Mutational analysis of a nanobody designed against 7,8-dihydroneopterin aldolase

Target sequence (7,8-dihydroneopterin aldolase): MEYRIVLSRMEFRALHGCYELERKVGNRFTVDLELTAELGDAAVQDDVRKTVNYLTVYEVVRMQMRITQHTIERVAMNIIEAIYAAFAQVRHVKCTVSKLAPPLGGKLEKVSVVLEK

Starting nanobody (VHH) sequence: QVQLQESGGGLVQAGGSLRLSCAASGGTRRIAIMGWFRQAPGKEREFVAASNLIVDRIYYADSVRGRFTISRDNAKNTVYLEMNSLKPEDTAVYYCAAQVNLGGLGIREEDVDFWGQGTQVTVSS

Computed backbone of the complex, before any changes:
Amino acid sequence: MEYRIVLSRMEFRALHGCYELERKVGNRFTVDLELTAELGDAAVQDDVRKTVNYLTVYEVVRMQMRITQHTIERVAMNIIEAIYAAFAQVRHVKCTVSKLAPPLGGKLEKVSVVLEK
Amino acid sequence: QVQLQESGGGLVQAGGSLRLSCAASGGTRRIAIMGWFRQAPGKEREFVAASNLIVDRIYYADSVRGRFTISRDNAKNTVYLEMNSLKPEDTAVYYCAAQVNLGGLGIREEDVDFWGQGTQVTVSS
């Protein structure tokens, strides 16, 4: 039996980007995750340590957001890889990384990358 | 199946140092947390130190903080426990422990998936 865990709009200030000023000043980012996982007997046992613990998922994401990368594509890939390394019951991950108000010389609310694996 | 092999135990004088090693072998599952527990005669097994390999965090029991250091060599699937300023109260069998999935960020005895056989550390006065 499969179920979904959704973490919406996790906000971070981080230094991801190619421009020198971005890497010094930083930008606001959001991460959205949808995880598909095997339920197993986790619901029967009522034990958060036997499930995909969403507090632990948040900390995994936070760790990846602290490791500065040049592209948000690499950030999204790193998050997906870390989720699979942390939780054997995860079968699919959809990860959206958004850079808010990107420094493009014009007005843009955000740029987003969506990776699924 | 994952197997844990401890080494480095022995007899040492109070104030001395030892370095324990725990090498993981066998299974193909990635280990999320590795750490050390110890059990003195007539006492319950207690937590010593752990390294969360996913979020790169290290935890110590209050009784060893500042004296013990846990470290890792990912290429060898090995964790080390450097024990300095050893006291007679540190005398125990030290067990390597491994947890393959994260529940919380730390390690609890009941969540350990694999145990080593233990190595004796004896600290004489």
């Amino acid at each position: 039996m499969e179920y979904r865990i959704v973490l919406s709009r996790m906000e971070f200030r981080a230094l991801h980007g190619c421009y020198e000023l971005e890497r010094k000043v930083g930008n606001r980012f959001t991460v959205d995750l949808e995880l598909t996982a095997e339920l197993g007997d986790a619901a029967v046992q009522d034990d958060v340590r036997k499930t995909v613990n969403y507090l632990t998922v948040y900390e995994v994401v936070r760790m990846q957001m602290r490791i500065t990368q040049h592209t948000i594509e690499r950030v999204a890939m790193n998050i997906i890889e870390a989720i699979y390394a942390a939780f054997a019951q995860v079968r699919h991950v959809k990860c959206t990384v958004s850079k808010l108000a990107p420094p493009l010389g014009g007005k843009l609310e955000k740029v987003s990358v969506v990776l699924e694996k | 199946q994952v197997q844990l092999q401890e080494s480095g135990g022995g007899l040492v004088q109070a104030g001395g140092s030892l370095r324990l090693s725990c090498a993981a072998s066998g299974g193909t599952r990635r280990i999320a947390i590795m750490g050390w527990f110890r059990q003195a005669p007539g006492k319950e097994r207690e937590f010593v130190a752990a390294s969360n390999l996913i979020v790169d965090r290290i935890y110590y029991a209050d009784s060893v903080r500042g004296r013990f250091t846990i470290s890792r060599d990912n290429a060898k699937n090995t964790v080390y426990l450097e024990m300095n300023s050893l006291k007679p109260e540190d005398t125990a069998v030290y067990y390597c422990a491994a947890q393959v999935n994260l529940g919380g960020l730390g390690i609890r005895e009941e969540d350990v998936d694999f145990w080593g056989q233990g190595t004796q550390v004896t600290v004489s006065s």

The site was mostly helical, pairing a nonpolar patch (target Val60, Met63, Ala85 and Ala86) with charged residues (target Arg49, Glu59 and Arg62). The binder's CDR2 covered the patch, CDR1 touched target Ala85, and CDR3 spanned target Arg49, Asn53, Thr56, Glu59, Ala86 and Ala88. Numbering is sequential along each chain and follows no antibody scheme. All structures and outcomes were computational predictions, untested by experiment. Each mutant was built on and compared with the best design at that point, called the parent.

G104R was predicted to be strongly deleterious. Binder Gly104 had only grazed target Arg49, Asn53 and Thr56, and with arginine there the nanobody could not be placed reliably. A long cationic side chain may have been repelled by target Arg49.

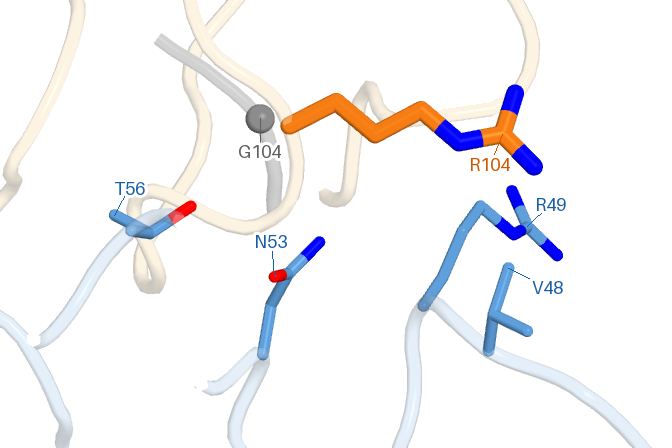
G104R is shown with target Arg49, Asn53 and Thr56, with the old side chain in gray, the new one in orange and target residues in blue. Each close-up shows one of several predicted models, with close polar atoms joined by dashes; a bond that most other predictions lack is treated as absent in the text.

L105F greatly underperformed the parent in silico. Binder Leu105 had rested against target Glu59, whereas the mutant had no dependable binding mode. The larger, rigid ring perhaps did not fit where leucine had.

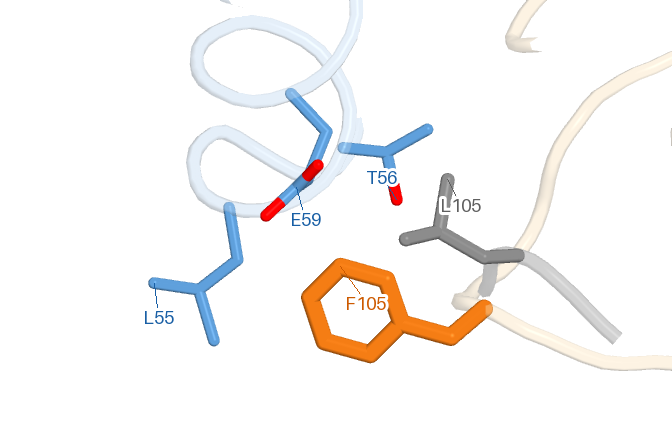
L105F is shown beside target Leu55, Thr56 and Glu59.

G103I+G104E was predicted to be beneficial and became the parent. Binder Ile103 kept the glycine's backbone hydrogen bonds to target Asn53 and Thr56 and added packing against target Arg49, whose long aliphatic stem can suit a nonpolar neighbor. Binder Glu104 only brushed target Thr56. The added packing was a plausible source of the gain, but the two mutations were not tested separately.

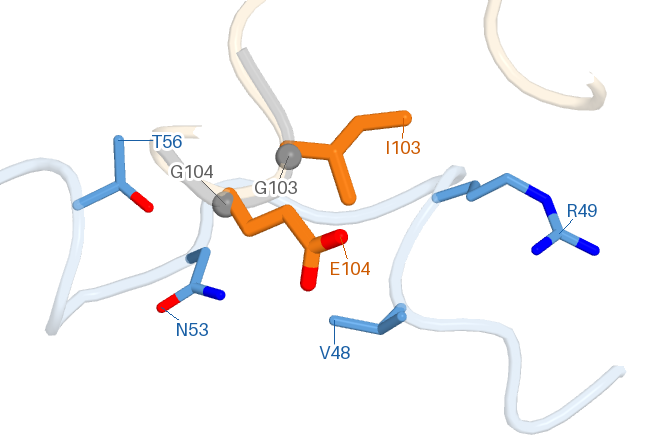
G103I+G104E is shown with target Val48, Arg49, Asn53 and Thr56.

L102N was much less likely to bind, by the model. Binder Leu102 had nestled against target Thr56, Ala86 and Phe87 and formed a main-chain hydrogen bond with Ala86. No trustworthy complex emerged with asparagine, which was probably too polar for this largely hydrophobic recess.

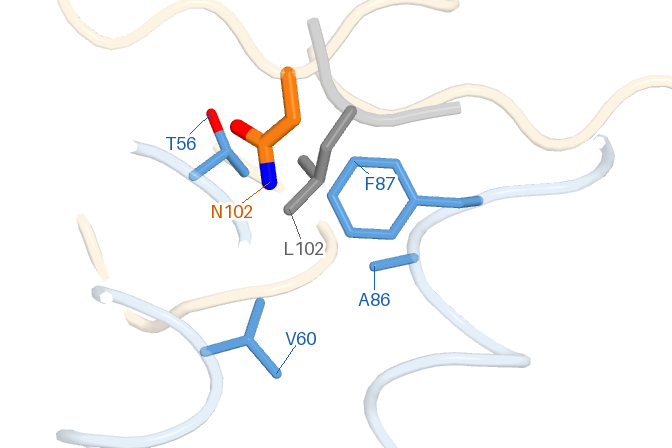
L102N is shown among target Thr56, Val60, Ala86 and Phe87.

L102R was predicted to be very harmful. Replacing the same leucine with arginine again left the nanobody's position uncertain. Both substitutions could in principle have kept the main-chain hydrogen bond, which suggested that the nonpolar side chain itself mattered.

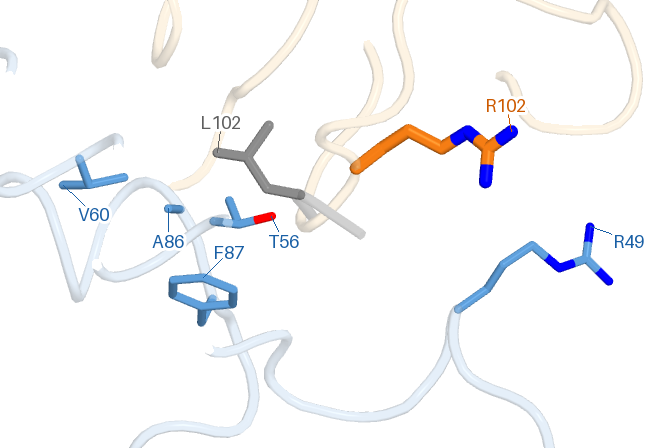
L102R is shown with target Arg49, Thr56, Val60, Ala86 and Phe87.

I54V was inferior by the score. In CDR2, Ile54 had covered target Val60, Ala85 and Ala86. Valine, one carbon smaller, no longer packed against Ala85, and neighboring binder Val55 lost its contact with target Met63. The patch appeared to need the full reach of isoleucine.

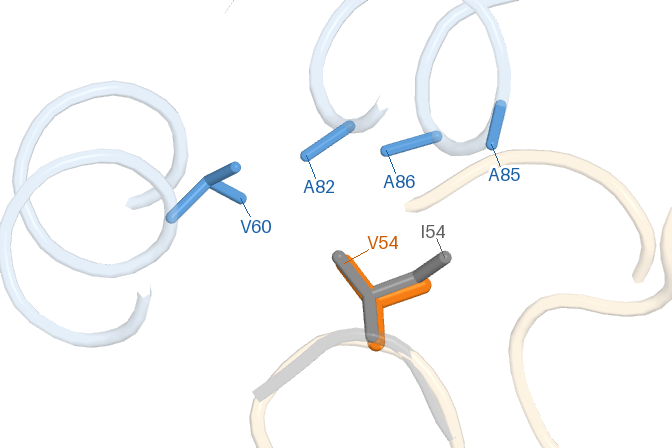
I54V is shown against target Val60, Ala85 and Ala86.

R30K+R108W underperformed in silico. Binder Arg30 had leaned on target Ala85, which lysine scarcely reached. Binder Trp108 removed a positive charge from beside target Arg49 but made no lasting contact, while binder Glu110 gained a salt bridge to Arg49. The seemingly better electrostatics did not yield a better design, and the loss could not be assigned to either mutation alone.

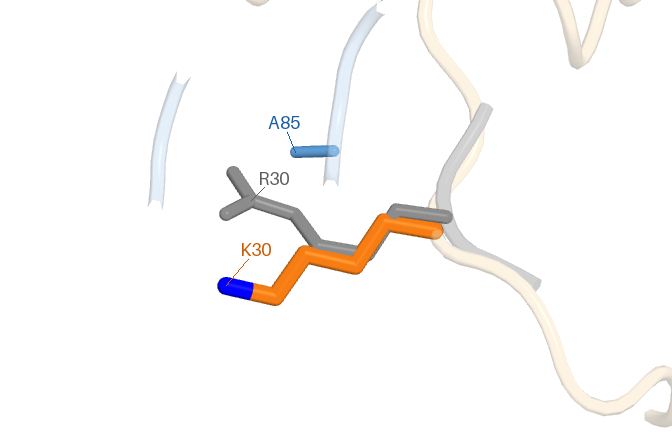
R30K is shown next to target Ala85.

I54A+D111E was predicted to be severely deleterious. Binder Ile54 had sat on the nonpolar patch and Asp111 had formed a salt bridge with target Arg49, but the mutant's contacts could not be established. Given the result with valine, trimming position 54 further was a likely cause, although the longer acid at 111 may have contributed.

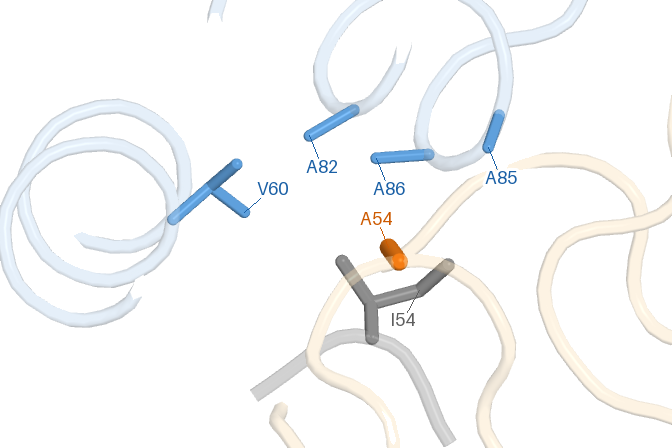
I54A is shown with target Val60, Ala85 and Ala86.

I103L was less likely to bind than the parent, by the model. Like isoleucine, binder Leu103 lay against target Arg49 and hydrogen-bonded through its backbone to target Asn53 and Thr56, so the contacts did not explain the loss. The β-branched isoleucine may have better supported the loop's shape.

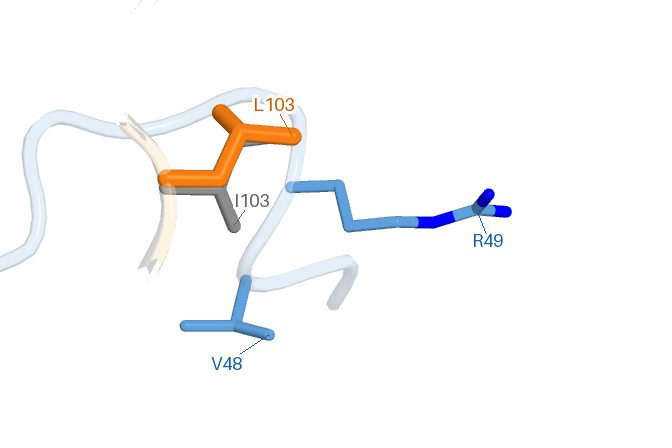
I103L is shown beside target Val48 and Arg49.

R108T was far inferior by the score. Binder Arg108 had been close to target Arg49, a nominally repulsive pairing, yet threonine left the complex without a reliable arrangement. That contact could not account for the result, and the arginine may have had a role in the conformation of CDR3.

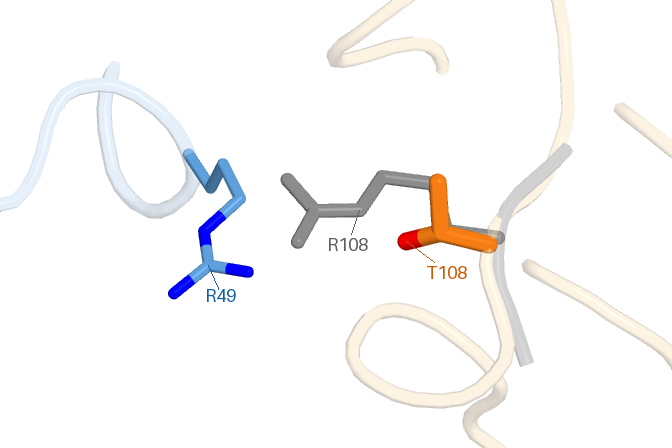
R108T is shown with target Arg49.

R57N+I103L+L105A was predicted to be highly harmful. The mutations removed the charge that paired binder Arg57 with target Glu59, shortened binder Leu105, which had lain against the same glutamate, and repeated the unfavorable leucine beside target Arg49. The mutant could not be positioned with confidence. A weaker hold on Glu59 was a reasonable explanation, though the share of each mutation was unknown.

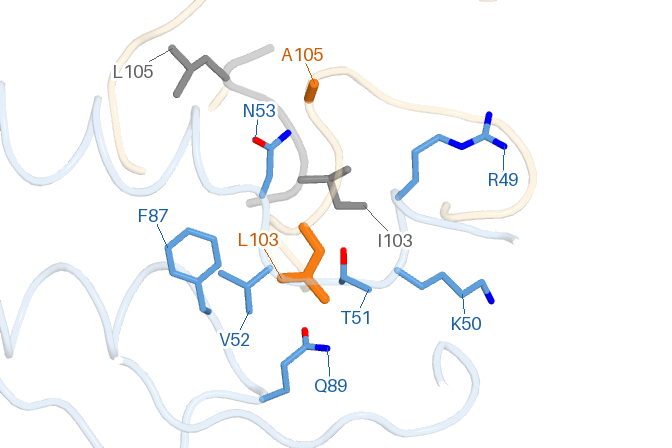
I103L+L105A is shown with target residues including Arg49, Asn53 and Phe87.

A32V outperformed the parent in silico and was carried forward. In CDR1, Ala32 had made no persistent contact with the target, whereas valine reached target Ala86. Its extra methyl groups probably extended the nonpolar cover that binder Ile54 and Leu102 already gave this residue.

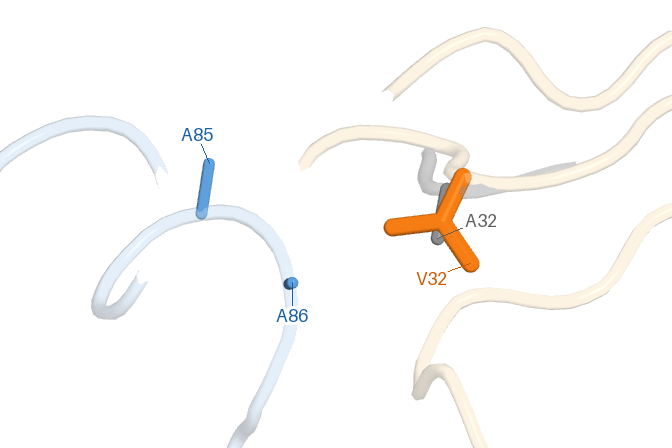
A32V is shown near target Ala85 and Ala86.

R108Y was predicted to be deleterious. Tyrosine replaced the like-charge pairing with packing against target Arg49, but binder Val55 lost its contact with target Met63. The local gain may have come at the cost of how CDR2 was seated.

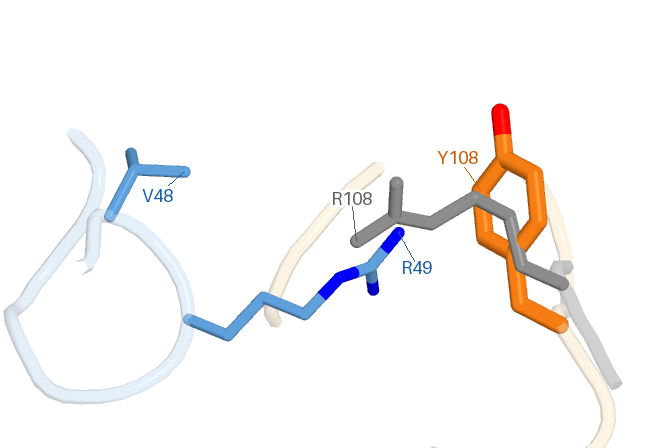
R108Y is shown beside target Val48 and Arg49.

R29M+I54L+I103L was far less likely to bind, by the model. In the parent, binder Arg29 had hydrogen-bonded to the backbone of target Ala85 and lain against target Ala88, while Ile54 and Ile103 met the nonpolar patch and target Arg49, respectively. The mutant had no well-defined placement. Methionine's side chain cannot donate that hydrogen bond, and both leucines altered the branching at packed positions, so any of the three could have contributed.

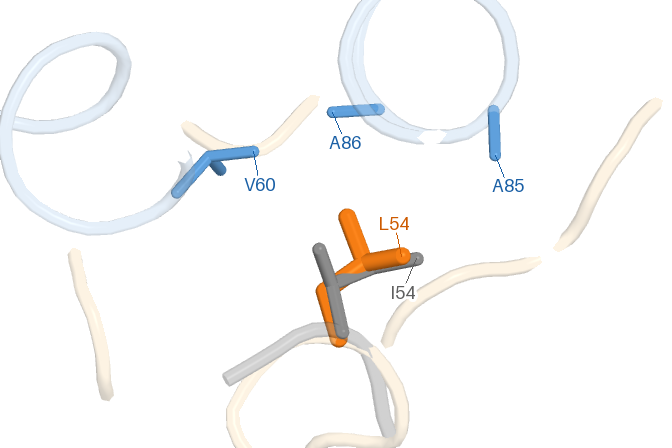
I54L is shown against target Val60, Ala85 and Ala86.

L53F+G106N+D113E was superior by the score and became the parent. None of these binder positions, 53 in CDR2 and 106 and 113 in CDR3, consistently touched the target before or after mutation. Direct contacts therefore did not explain the gain, which may have reflected altered loop conformations.

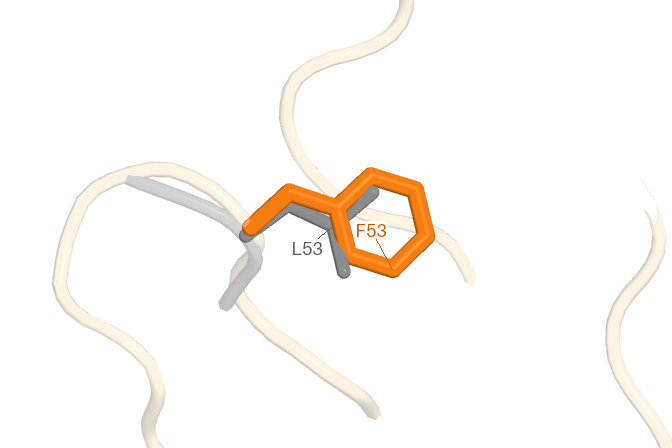
L53F is shown with no target residue near enough to be drawn.

R108Y, repeated on this new parent, was predicted to be neutral and was not retained. Binder Tyr108 removed the like charge near target Arg49 and only skimmed that residue, while binder Glu110 and Asp111 both gained salt bridges to it. The effect of this mutation thus appeared to depend on the surrounding sequence.

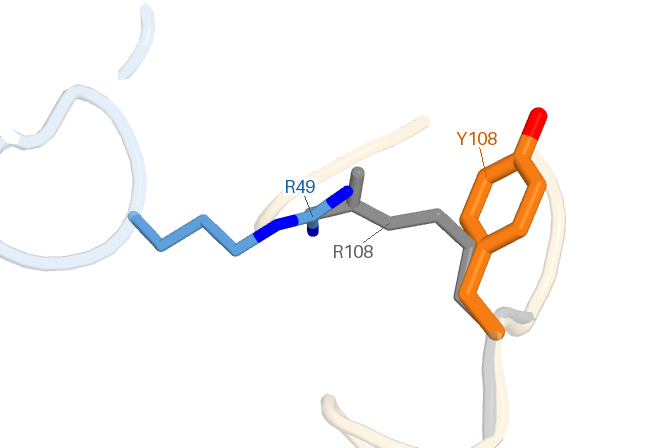
R108Y is shown with target Arg49.

The best design carried A32V+L53F+G103I+G104E+G106N+D113E. It greatly outperformed the starting nanobody in silico, and its interface was predicted with moderate confidence.

Final nanobody sequence: QVQLQESGGGLVQAGGSLRLSCAASGGTRRIVIMGWFRQAPGKEREFVAASNFIVDRIYYADSVRGRFTISRDNAKNTVYLEMNSLKPEDTAVYYCAAQVNLIELNIREEDVEFWGQGTQVTVSS

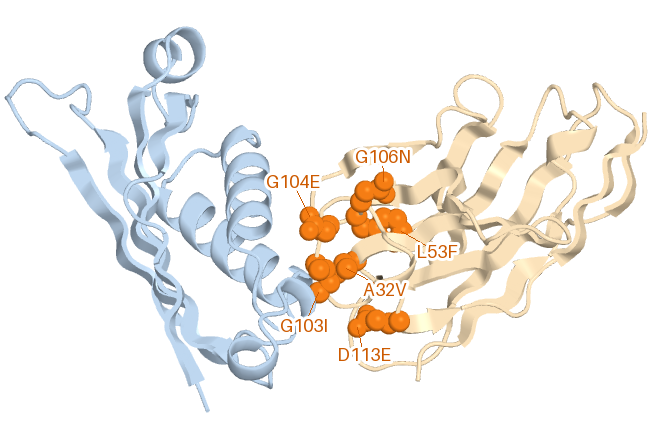
The whole final complex is shown with the target in pale blue, the binder in pale orange and side chains that differ from the start as orange spheres.

Overall, the predictions favored aliphatic side chains of closely matched size and shape: binder Ile54 on target Val60, Ala85 and Ala86, binder Leu102 against target Thr56, Ala86 and Phe87, binder Ile103 on target Arg49, and binder Leu105 on target Glu59. Valine was preferred to alanine at binder position 32, although its contact with target Ala86 was not among those of the final complex. Binder Val55 and Asp56, never mutated, covered target Met63.

Around this core, the favored design had hydrogen bonds from binder Arg29, Asn101 and Leu102 to the target backbone between Tyr84 and Ala88, and from the backbone of binder Ile103 to target Asn53 and Thr56. Binder Arg57 formed a salt bridge with target Glu59, and the acidic binder residues Glu110 and Asp111 lay against target Arg49. In the binder, the predictions disfavored polar or charged residues at 102, smaller residues at 54, leucine at 103, arginine at 104 and phenylalanine at 105. They also favored keeping Arg108, since no replacement tried improved the design, despite its apparent charge conflict with target Arg49.